# Changing a nanobody's interface with a UPF0102 protein

The target is UPF0102 protein HMPREF3127_03140, from Bacteroidota: MAKHLETGEWGEQMAMEYLVKIGYKIVLRNWRFKNLEVDLIVVDKDTLVFVEVKTRSGTDFGEPYEFVDRKKQRLLIRAAQAYILKTGYVGEVRFDVVAITKSPKTALNHIKDAFWDS

The starting nanobody, numbered sequentially rather than by an antibody scheme: QVQLVESGGGLVQPGGSLRLSCAASRSLSSFIIIGWYRQAPGKERESVASHLGDRYTDYADSVKGRFTISRDNAKNTVYLQMNSLKPEDTAVYYCTTVRRGSGSQSWGQGTQVTVSS

In silico complex, binder last:
Amino acid sequence: MAKHLETGEWGEQMAMEYLVKIGYKIVLRNWRFKNLEVDLIVVDKDTLVFVEVKTRSGTDFGEPYEFVDRKKQRLLIRAAQAYILKTGYVGEVRFDVVAITKSPKTALNHIKDAFWDS
Amino acid sequence: QVQLVESGGGLVQPGGSLRLSCAASRSLSSFIIIGWYRQAPGKERESVASHLGDRYTDYADSVKGRFTISRDNAKNTVYLQMNSLKPEDTAVYYCTTVRRGSGSQSWGQGTQVTVSS
Repeated sequence: MAKHLETGEWGEQMAMEYLVKIGYKIVLRNWRFKNLEVDLIVVDKDTLVFVEVKTRSGTDFGEPYEFVDRKKQRLLIRAAQAYILKTGYVGEVRFDVVAITKSPKTALNHIKDAFWDS
Repeated sequence: QVQLVESGGGLVQPGGSLRLSCAASRSLSSFIIIGWYRQAPGKERESVASHLGDRYTDYADSVKGRFTISRDNAKNTVYLQMNSLKPEDTAVYYCTTVRRGSGSQSWGQGTQVTVSS
């Protein structure tokens, strides 16, 4: 059965493939708890990485597509704490952004440690 | 076993300030989460302020700009500076930690903060 992927689902799939290619391990996709949501949870060696995936069709203008505003950053940090408490994870944590533009040609920008001044 | 001892609670007028302390029995670097929760009568316990790792700090919306979490690593002590206190801040405040390695969560016994108009 052919899949009809929404832009967001396509972006998450692209991000997952990229992250696996560079050696990360996928832990969870679309993790939700109460009002908290994380697009991807992955492991980079000994670090648990919470990943926000930003996808645009390439014709949109506005804020830089890599940008995650402070409110979203706070929600992601809160989500990471909830995840740690529920699962007992005990290693280091990091927040990354994977920004993907679909057209006119696919471009991917991986921003490691994106919340360094939070 | 991690012991956490809170102190600094008390009775204060609206608009006043208090500084809570939490002395930990282990180095603060041994924790992945260090935080303050509170519980008002008849309410569920809620997060107030927390450190995640060495770099990330979060505050509940209701206290942002008024409360500040900080630490003194040499004294193994975490603080909560509470300014511009309001009656709705009245609660028992608890220090909590989640230990690196084991993932065990520890809680203090709590310290009462009462803001009376």

All structures and outcomes here are computed predictions, and none has been tested by experiment.

## 1. T57N and Y59L

Q: In the binder's CDR2, T57 grazes target S118, and Y59 makes a backbone hydrogen bond to target R78. What do T57N and Y59L do?

A: The variant ranks about level with the start, which remains the working design. N57 brushes target I77, and L59 keeps the bond, suggesting that it needs no aromatic side chain.

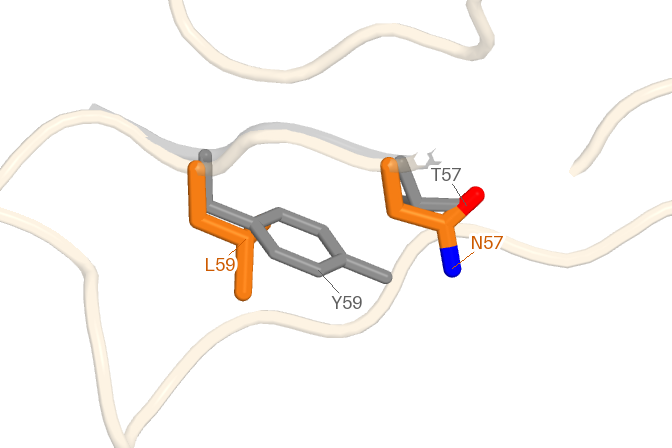
T57N and Y59L, with old side chains gray and new ones orange; target residues, blue in close-ups, are too distant to be drawn here. Dashes in these pictures mark polar contacts in a single prediction; the text counts only contacts that most of the models share.

## 2. R55F, V98I and G103L

Q: Binder R55 forms a salt bridge with target D113 and rests against W116. In CDR3, V98 meets target L85, while G103 skims G88 and V90. How do R55F, V98I and G103L fare?

A: They rank far worse, and the model cannot place the binder reliably. Phenylalanine cannot form the salt bridge, a plausible cost, though either CDR3 change could contribute.

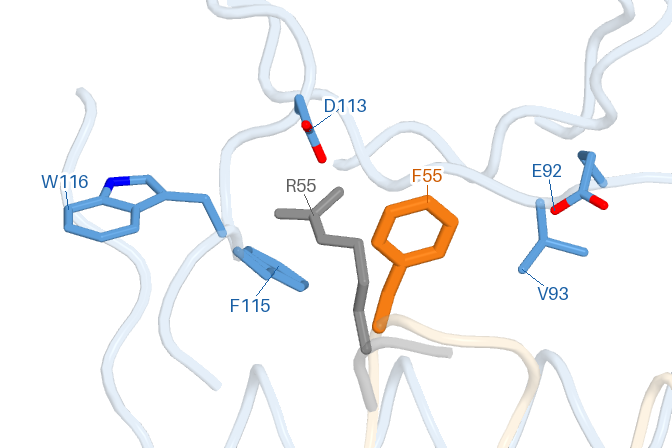
R55F, overlaid on the earlier pose, near target D113, F115 and W116.

## 3. R55Y and G103Y

Q: What if R55Y and G103Y put tyrosines in place of the arginine paired with target D113 and the glycine beside target V90?

A: This variant is far inferior by the score, with an uncertain pose. Lost charge at 55 and added bulk at 103 are both suspects, as before.

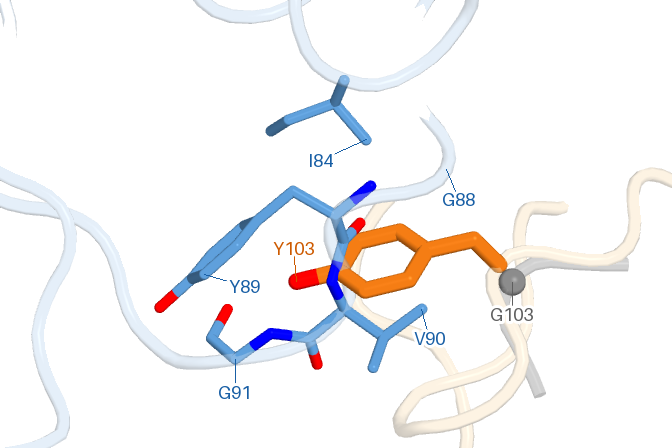
G103Y, overlaid on the earlier pose, near target G88, Y89 and V90.

## 4. L52I

Q: L52, in the binder's CDR2, nestles against Q81 on a target helix and V93 and F95 on a strand. What follows from L52I alone?

A: It ranks worse, and its placement is unreliable. Isoleucine is similarly hydrophobic but branches closer to the backbone, so this site probably selects for shape as well.

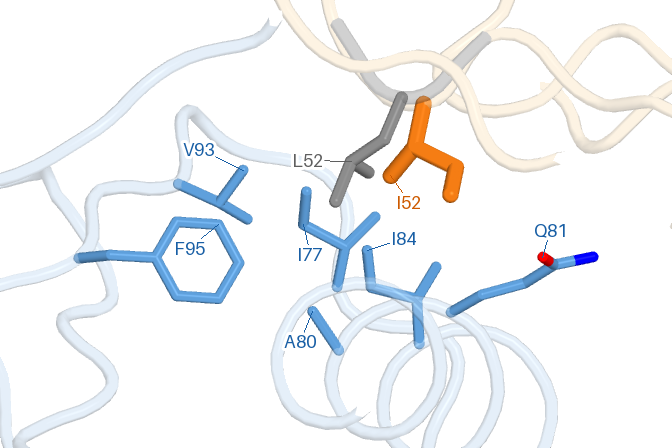
L52I among target I77, Q81, V93 and F95.

## 5. L52S, G101L and G103L

Q: Binder L52 lies against target Q81, V93 and F95, while G101 and G103 both graze target V90. What comes of L52S, G101L and G103L?

A: By the model, the variant is far less likely to bind, and no dependable pose emerges. Serine may leave the hydrophobic patch uncovered, but its effect is mixed with that of the new leucines.

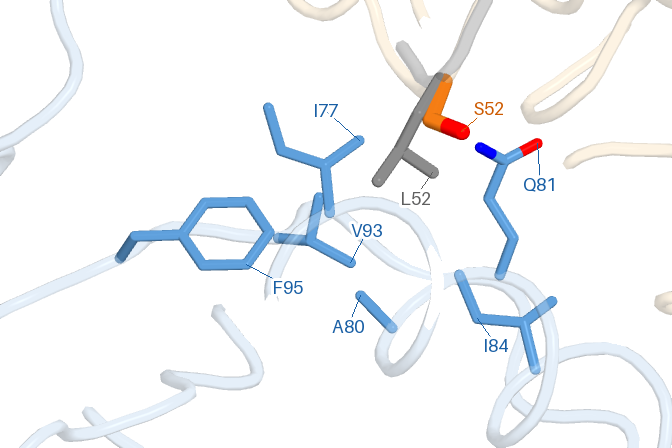
L52S, overlaid on the earlier pose, with target Q81, V93 and F95.

## 6. G101S

Q: G101, in the binder's CDR3, has only a glancing contact with target V90. How does G101S do by itself?

A: It ranks better and becomes the working design. S101 touches V90 just as lightly, so the contacts do not explain the gain. Replacing glycine may make the loop less flexible.

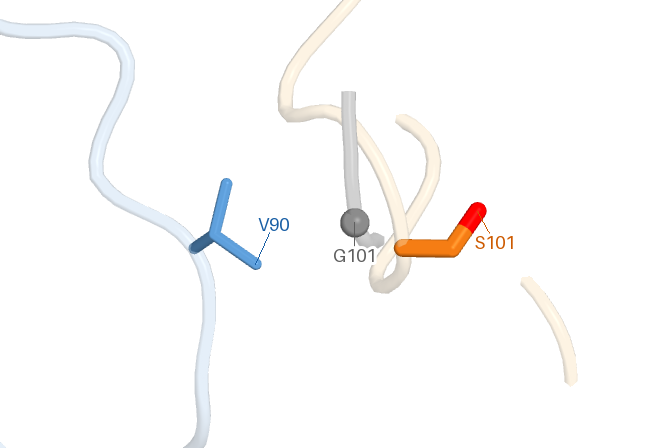
G101S beside target V90.

## 7. I32V and L52F

Q: I32, in the binder's CDR1, leans on target I84, and L52 now meets target I77 as well as Q81, V93 and F95. What happens with I32V and L52F?

A: The pair ranks far worse and leaves the pose in doubt. Valine may fall short of I84, or phenylalanine may crowd the site that leucine fills.

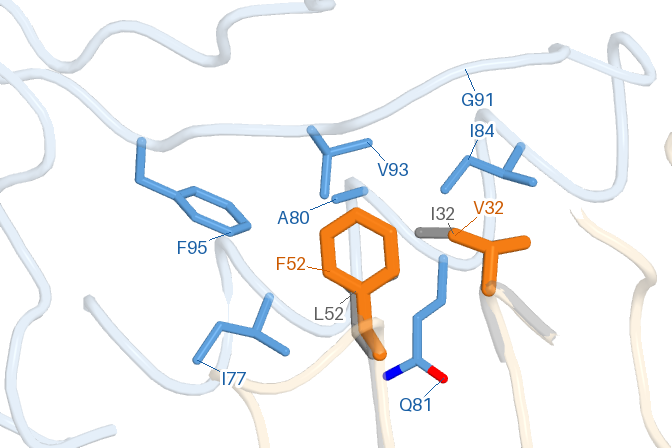
I32V and L52F, overlaid on the earlier pose, near target I84, V93 and F95.

## 8. I33W, R55H and D58Q

Q: Binder I33 sits against target Q81 and I84, while R55 and D58 form salt bridges with target D113 and R78, respectively. How do I33W, R55H and D58Q compare?

A: The result is far inferior by the score, without a trustworthy placement. Glutamine is neutral and histidine mostly so, which likely sacrifices both bridges. Tryptophan may also be too large.

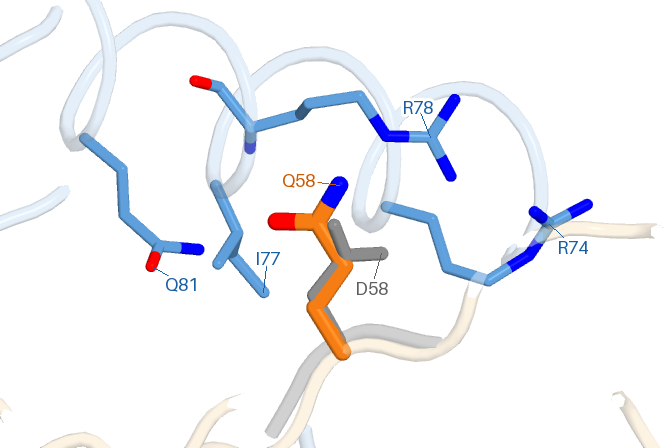
D58Q, overlaid on the earlier pose, near target R74, R78 and Q81.

## 9. R55N, D58W and Y59Q

Q: Binder R55 pairs with target D113, while D58 and the backbone of Y59 hold target R78. What is the effect of R55N, D58W and Y59Q?

A: The model finds binding far less likely and settles on no clear pose. Losing both charge pairs is a likelier cause than the change at 59, which has already tolerated leucine.

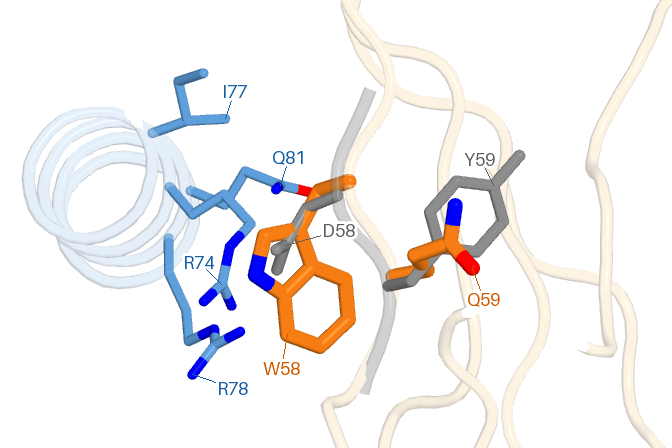
D58W and Y59Q, overlaid on the earlier pose, near target R74 and R78.

## 10. S50Y and L52I

Q: Binder S50 hydrogen-bonds to target Q81, which neighboring L52 also touches. Where does combining S50Y with L52I lead?

A: It leads to a far worse rank and an unreliable pose. L52I was already unfavorable alone, and tyrosine may be too long to reproduce serine's bond.

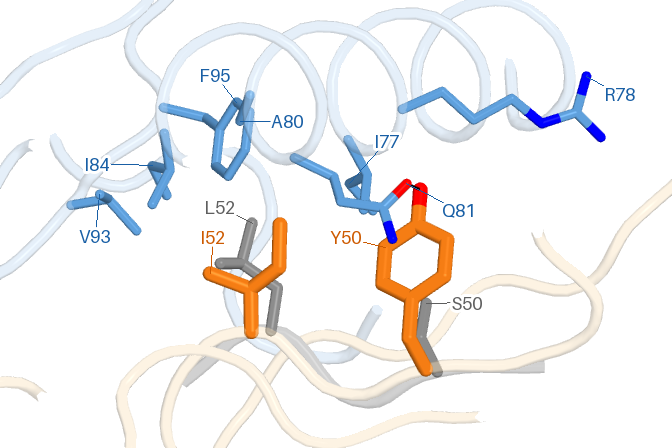
S50Y and L52I with target I77, Q81, V93 and F95.

## 11. I33T, S50A and Y56K

Q: Binder I33 touches target Q81 and I84, and S50 bonds to Q81. Y56 covers target I77, F95, F115 and S118 and hydrogen-bonds to D113. What about I33T, S50A and Y56K?

A: Together they rank far worse, and the binder's position is uncertain. The variant gives up hydrophobic surface, a hydrogen-bonding serine and an aromatic ring, any of which could matter.

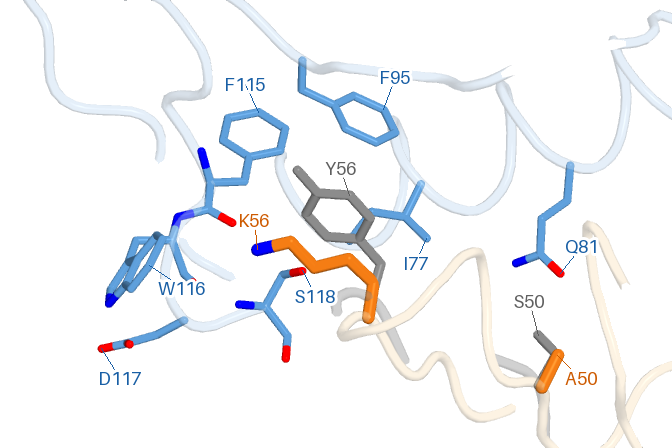
S50A and Y56K, overlaid on the earlier pose, near target Q81, F95 and F115.

## 12. S50L, R100Y and Q105M

Q: Binder S50 bonds to target Q81. In CDR3, R100 forms a salt bridge with target E92, and Q105 lies against L85. How do S50L, R100Y and Q105M turn out?

A: By the score they are far inferior, and the model offers no firm pose. Leucine cannot make serine's bond, nor tyrosine the salt bridge, so lost polar pairing is a reasonable guess.

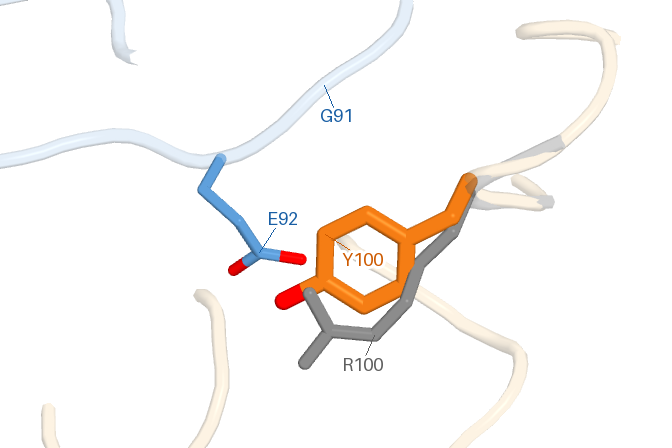
R100Y, overlaid on the earlier pose, beside target G91 and E92.

## 13. D54G, T57I and S101V

Q: Binder D54 has no lasting target contact, T57 grazes target S118, and S101 grazes V90. What do D54G, T57I and S101V bring?

A: The variant ranks worse. G54 makes no regular contact, I57 brushes target I77, and V101 still skims V90. These small differences do not explain the drop, although glycine might loosen CDR2.

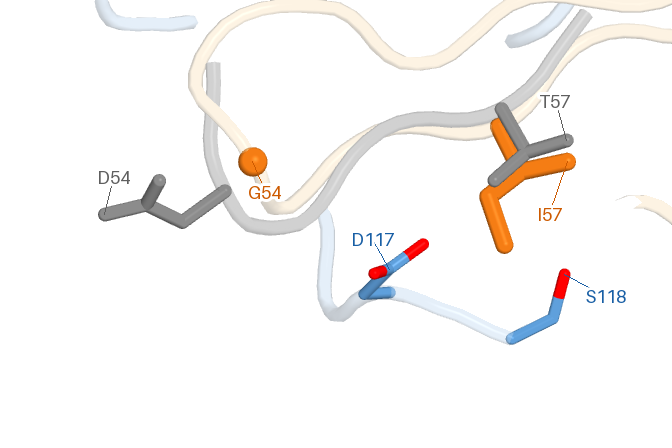
D54G and T57I with target D117 and S118.

## 14. Y59E, R99S and S104E

Q: Binder Y59 bonds to target R78 through its backbone, while R99 and S104 in CDR3 have no persistent target contacts. What results from Y59E, R99S and S104E?

A: The variant is superior by the score, and all three changes join G101S in the working design. E59 keeps the backbone bond, and S99 and E104 remain without steady partners. Each change makes the binder more negative, which may suit target R74 and R78, but none can be credited separately.

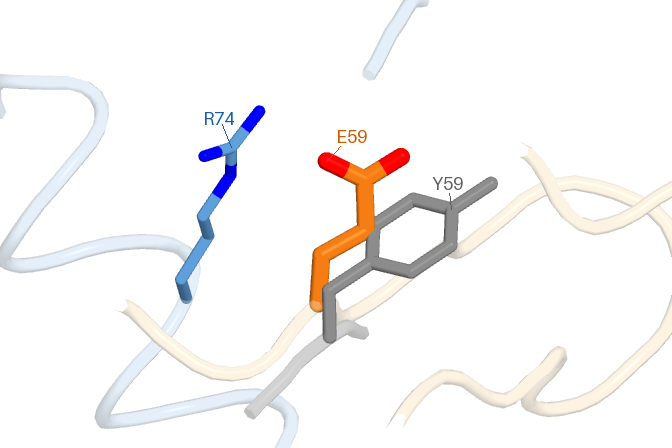
Y59E near target R74.

## 15. I33Y, D58W and S101E

Q: Binder I33 rests on target Q81 and I84, D58 pairs with R78, and S101 brushes V90. How does the model treat I33Y, D58W and S101E?

A: It ranks them far worse and cannot position the binder with confidence. Tryptophan removes the charge facing R78, and tyrosine may crowd the helix. Glutamate's share is unknown.

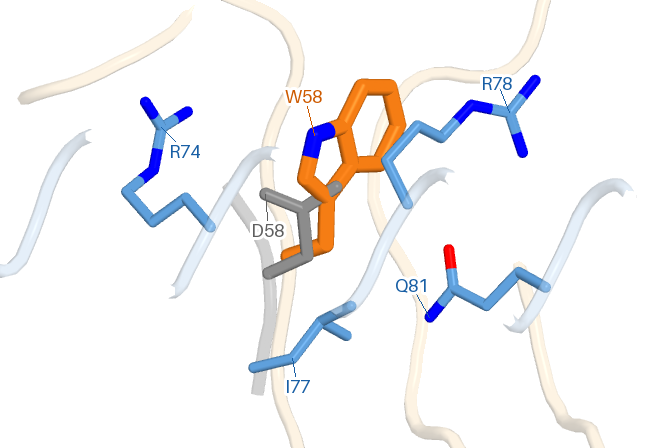
D58W near target R74, I77, R78 and Q81.

## 16. S101I

Q: Binder S101 makes only light contact with target V90. What does the larger, hydrophobic side chain of S101I do?

A: The rank is essentially unchanged, so serine stays. I101 also just grazes V90. That such different residues do equally well fits the idea that the earlier gain came from replacing glycine.

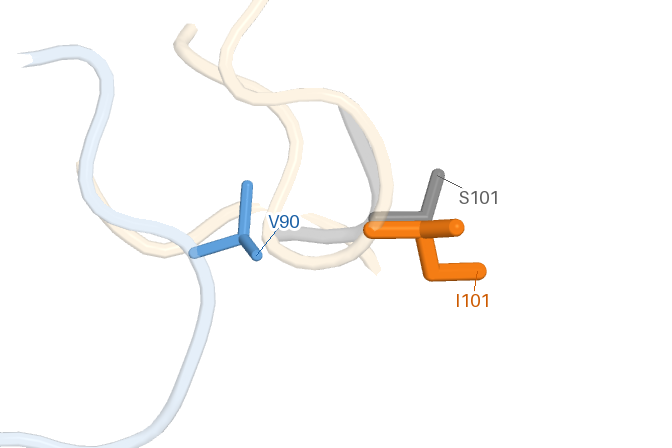
S101I beside target V90.

## 17. G53A and Y56F

Q: In the binder's CDR2, G53 has no steady target contact, while Y56 lies against target I77, F95 and F115 and hydrogen-bonds to D113. What happens with G53A and Y56F?

A: By the model, this variant is more likely to bind, and it becomes the working design. A53 lightly touches target V93. F56 keeps the hydrophobic contacts without the bond to D113, suggesting that the ring matters more than the hydroxyl. Alanine may also steady the loop, and either change could account for the gain.

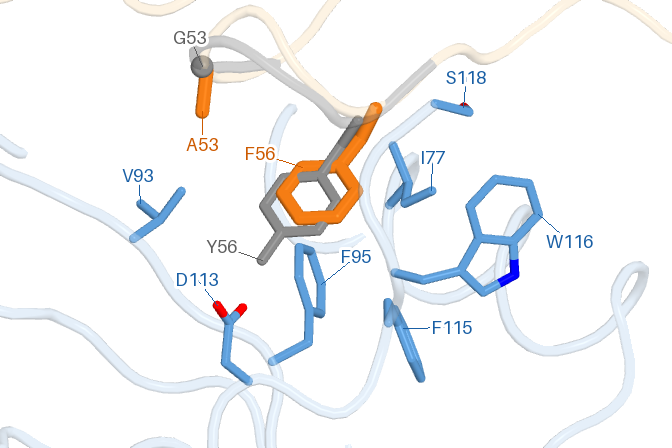
G53A and Y56F with target I77, V93, F95, D113 and F115.

## 18. I32R

Q: Binder I32 makes a hydrophobic contact with target I84. How does I32R fare?

A: It ranks far worse and is not kept. R32 gains a salt bridge with target E92 and a hydrogen bond to the backbone of G91, but gives up the I84 contact. Binder T57 also loses a backbone hydrogen bond that the working design makes to target R74. The new polar contacts apparently cannot repay those losses.

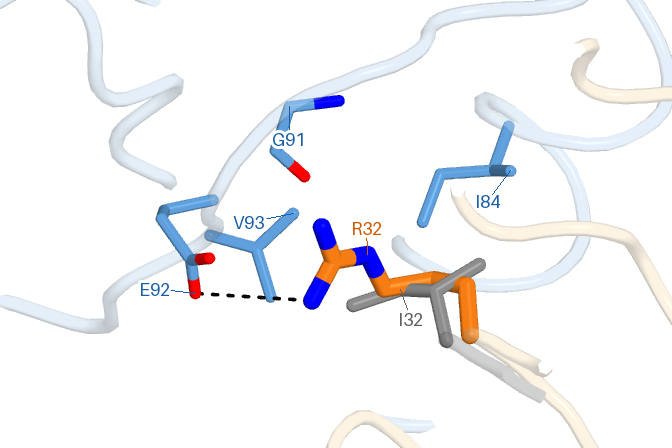
I32R with target I84, G91, E92 and V93.

## The final design

The best design is variant 17, carrying G53A, Y56F, Y59E, R99S, G101S and S104E: QVQLVESGGGLVQPGGSLRLSCAASRSLSSFIIIGWYRQAPGKERESVASHLADRFTDEADSVKGRFTISRDNAKNTVYLQMNSLKPEDTAVYYCTTVSRSSGEQSWGQGTQVTVSS

It ranks far better than the start, though its predicted interface is only moderately confident.

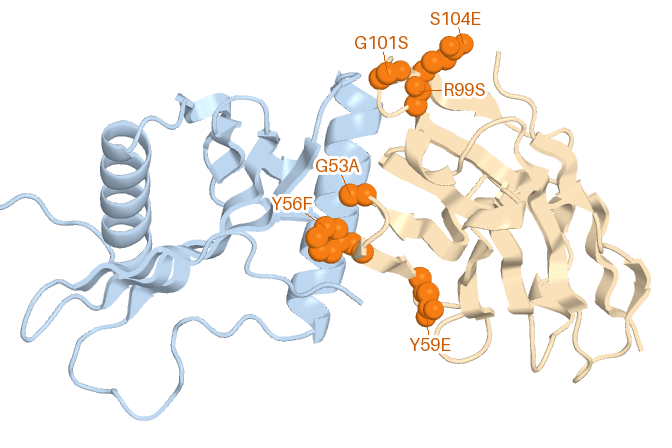
The final complex, with the target pale blue, the binder pale orange and the changed side chains as orange spheres.

## What this target wants

The predictions favor hydrophobic side chains of the right shape against the target's helix and strand. Binder I32 and I33 cover target I84, L52 fits among I77, Q81, V93 and F95, and an aromatic ring at 56 meets I77, F95 and F115. Single changes argue most directly for avoiding isoleucine at 52 and arginine at 32.

Around this core, the model favors keeping binder R55 with target D113, D58 with R78, R100 with E92, and the small, polar S50 with Q81. Every variant replacing one of these ranks far worse, though always alongside other changes. The same caveat applies to the poor showing of bulky residues at binder positions 33 and 103.

Binder positions 57 and 59 bond through the backbone to target R74 and R78 and allow some side-chain variety. The predicted gains come from leaving the core largely intact while replacing glycine at 101, combining A53 with F56, and making a set of peripheral positions more negative.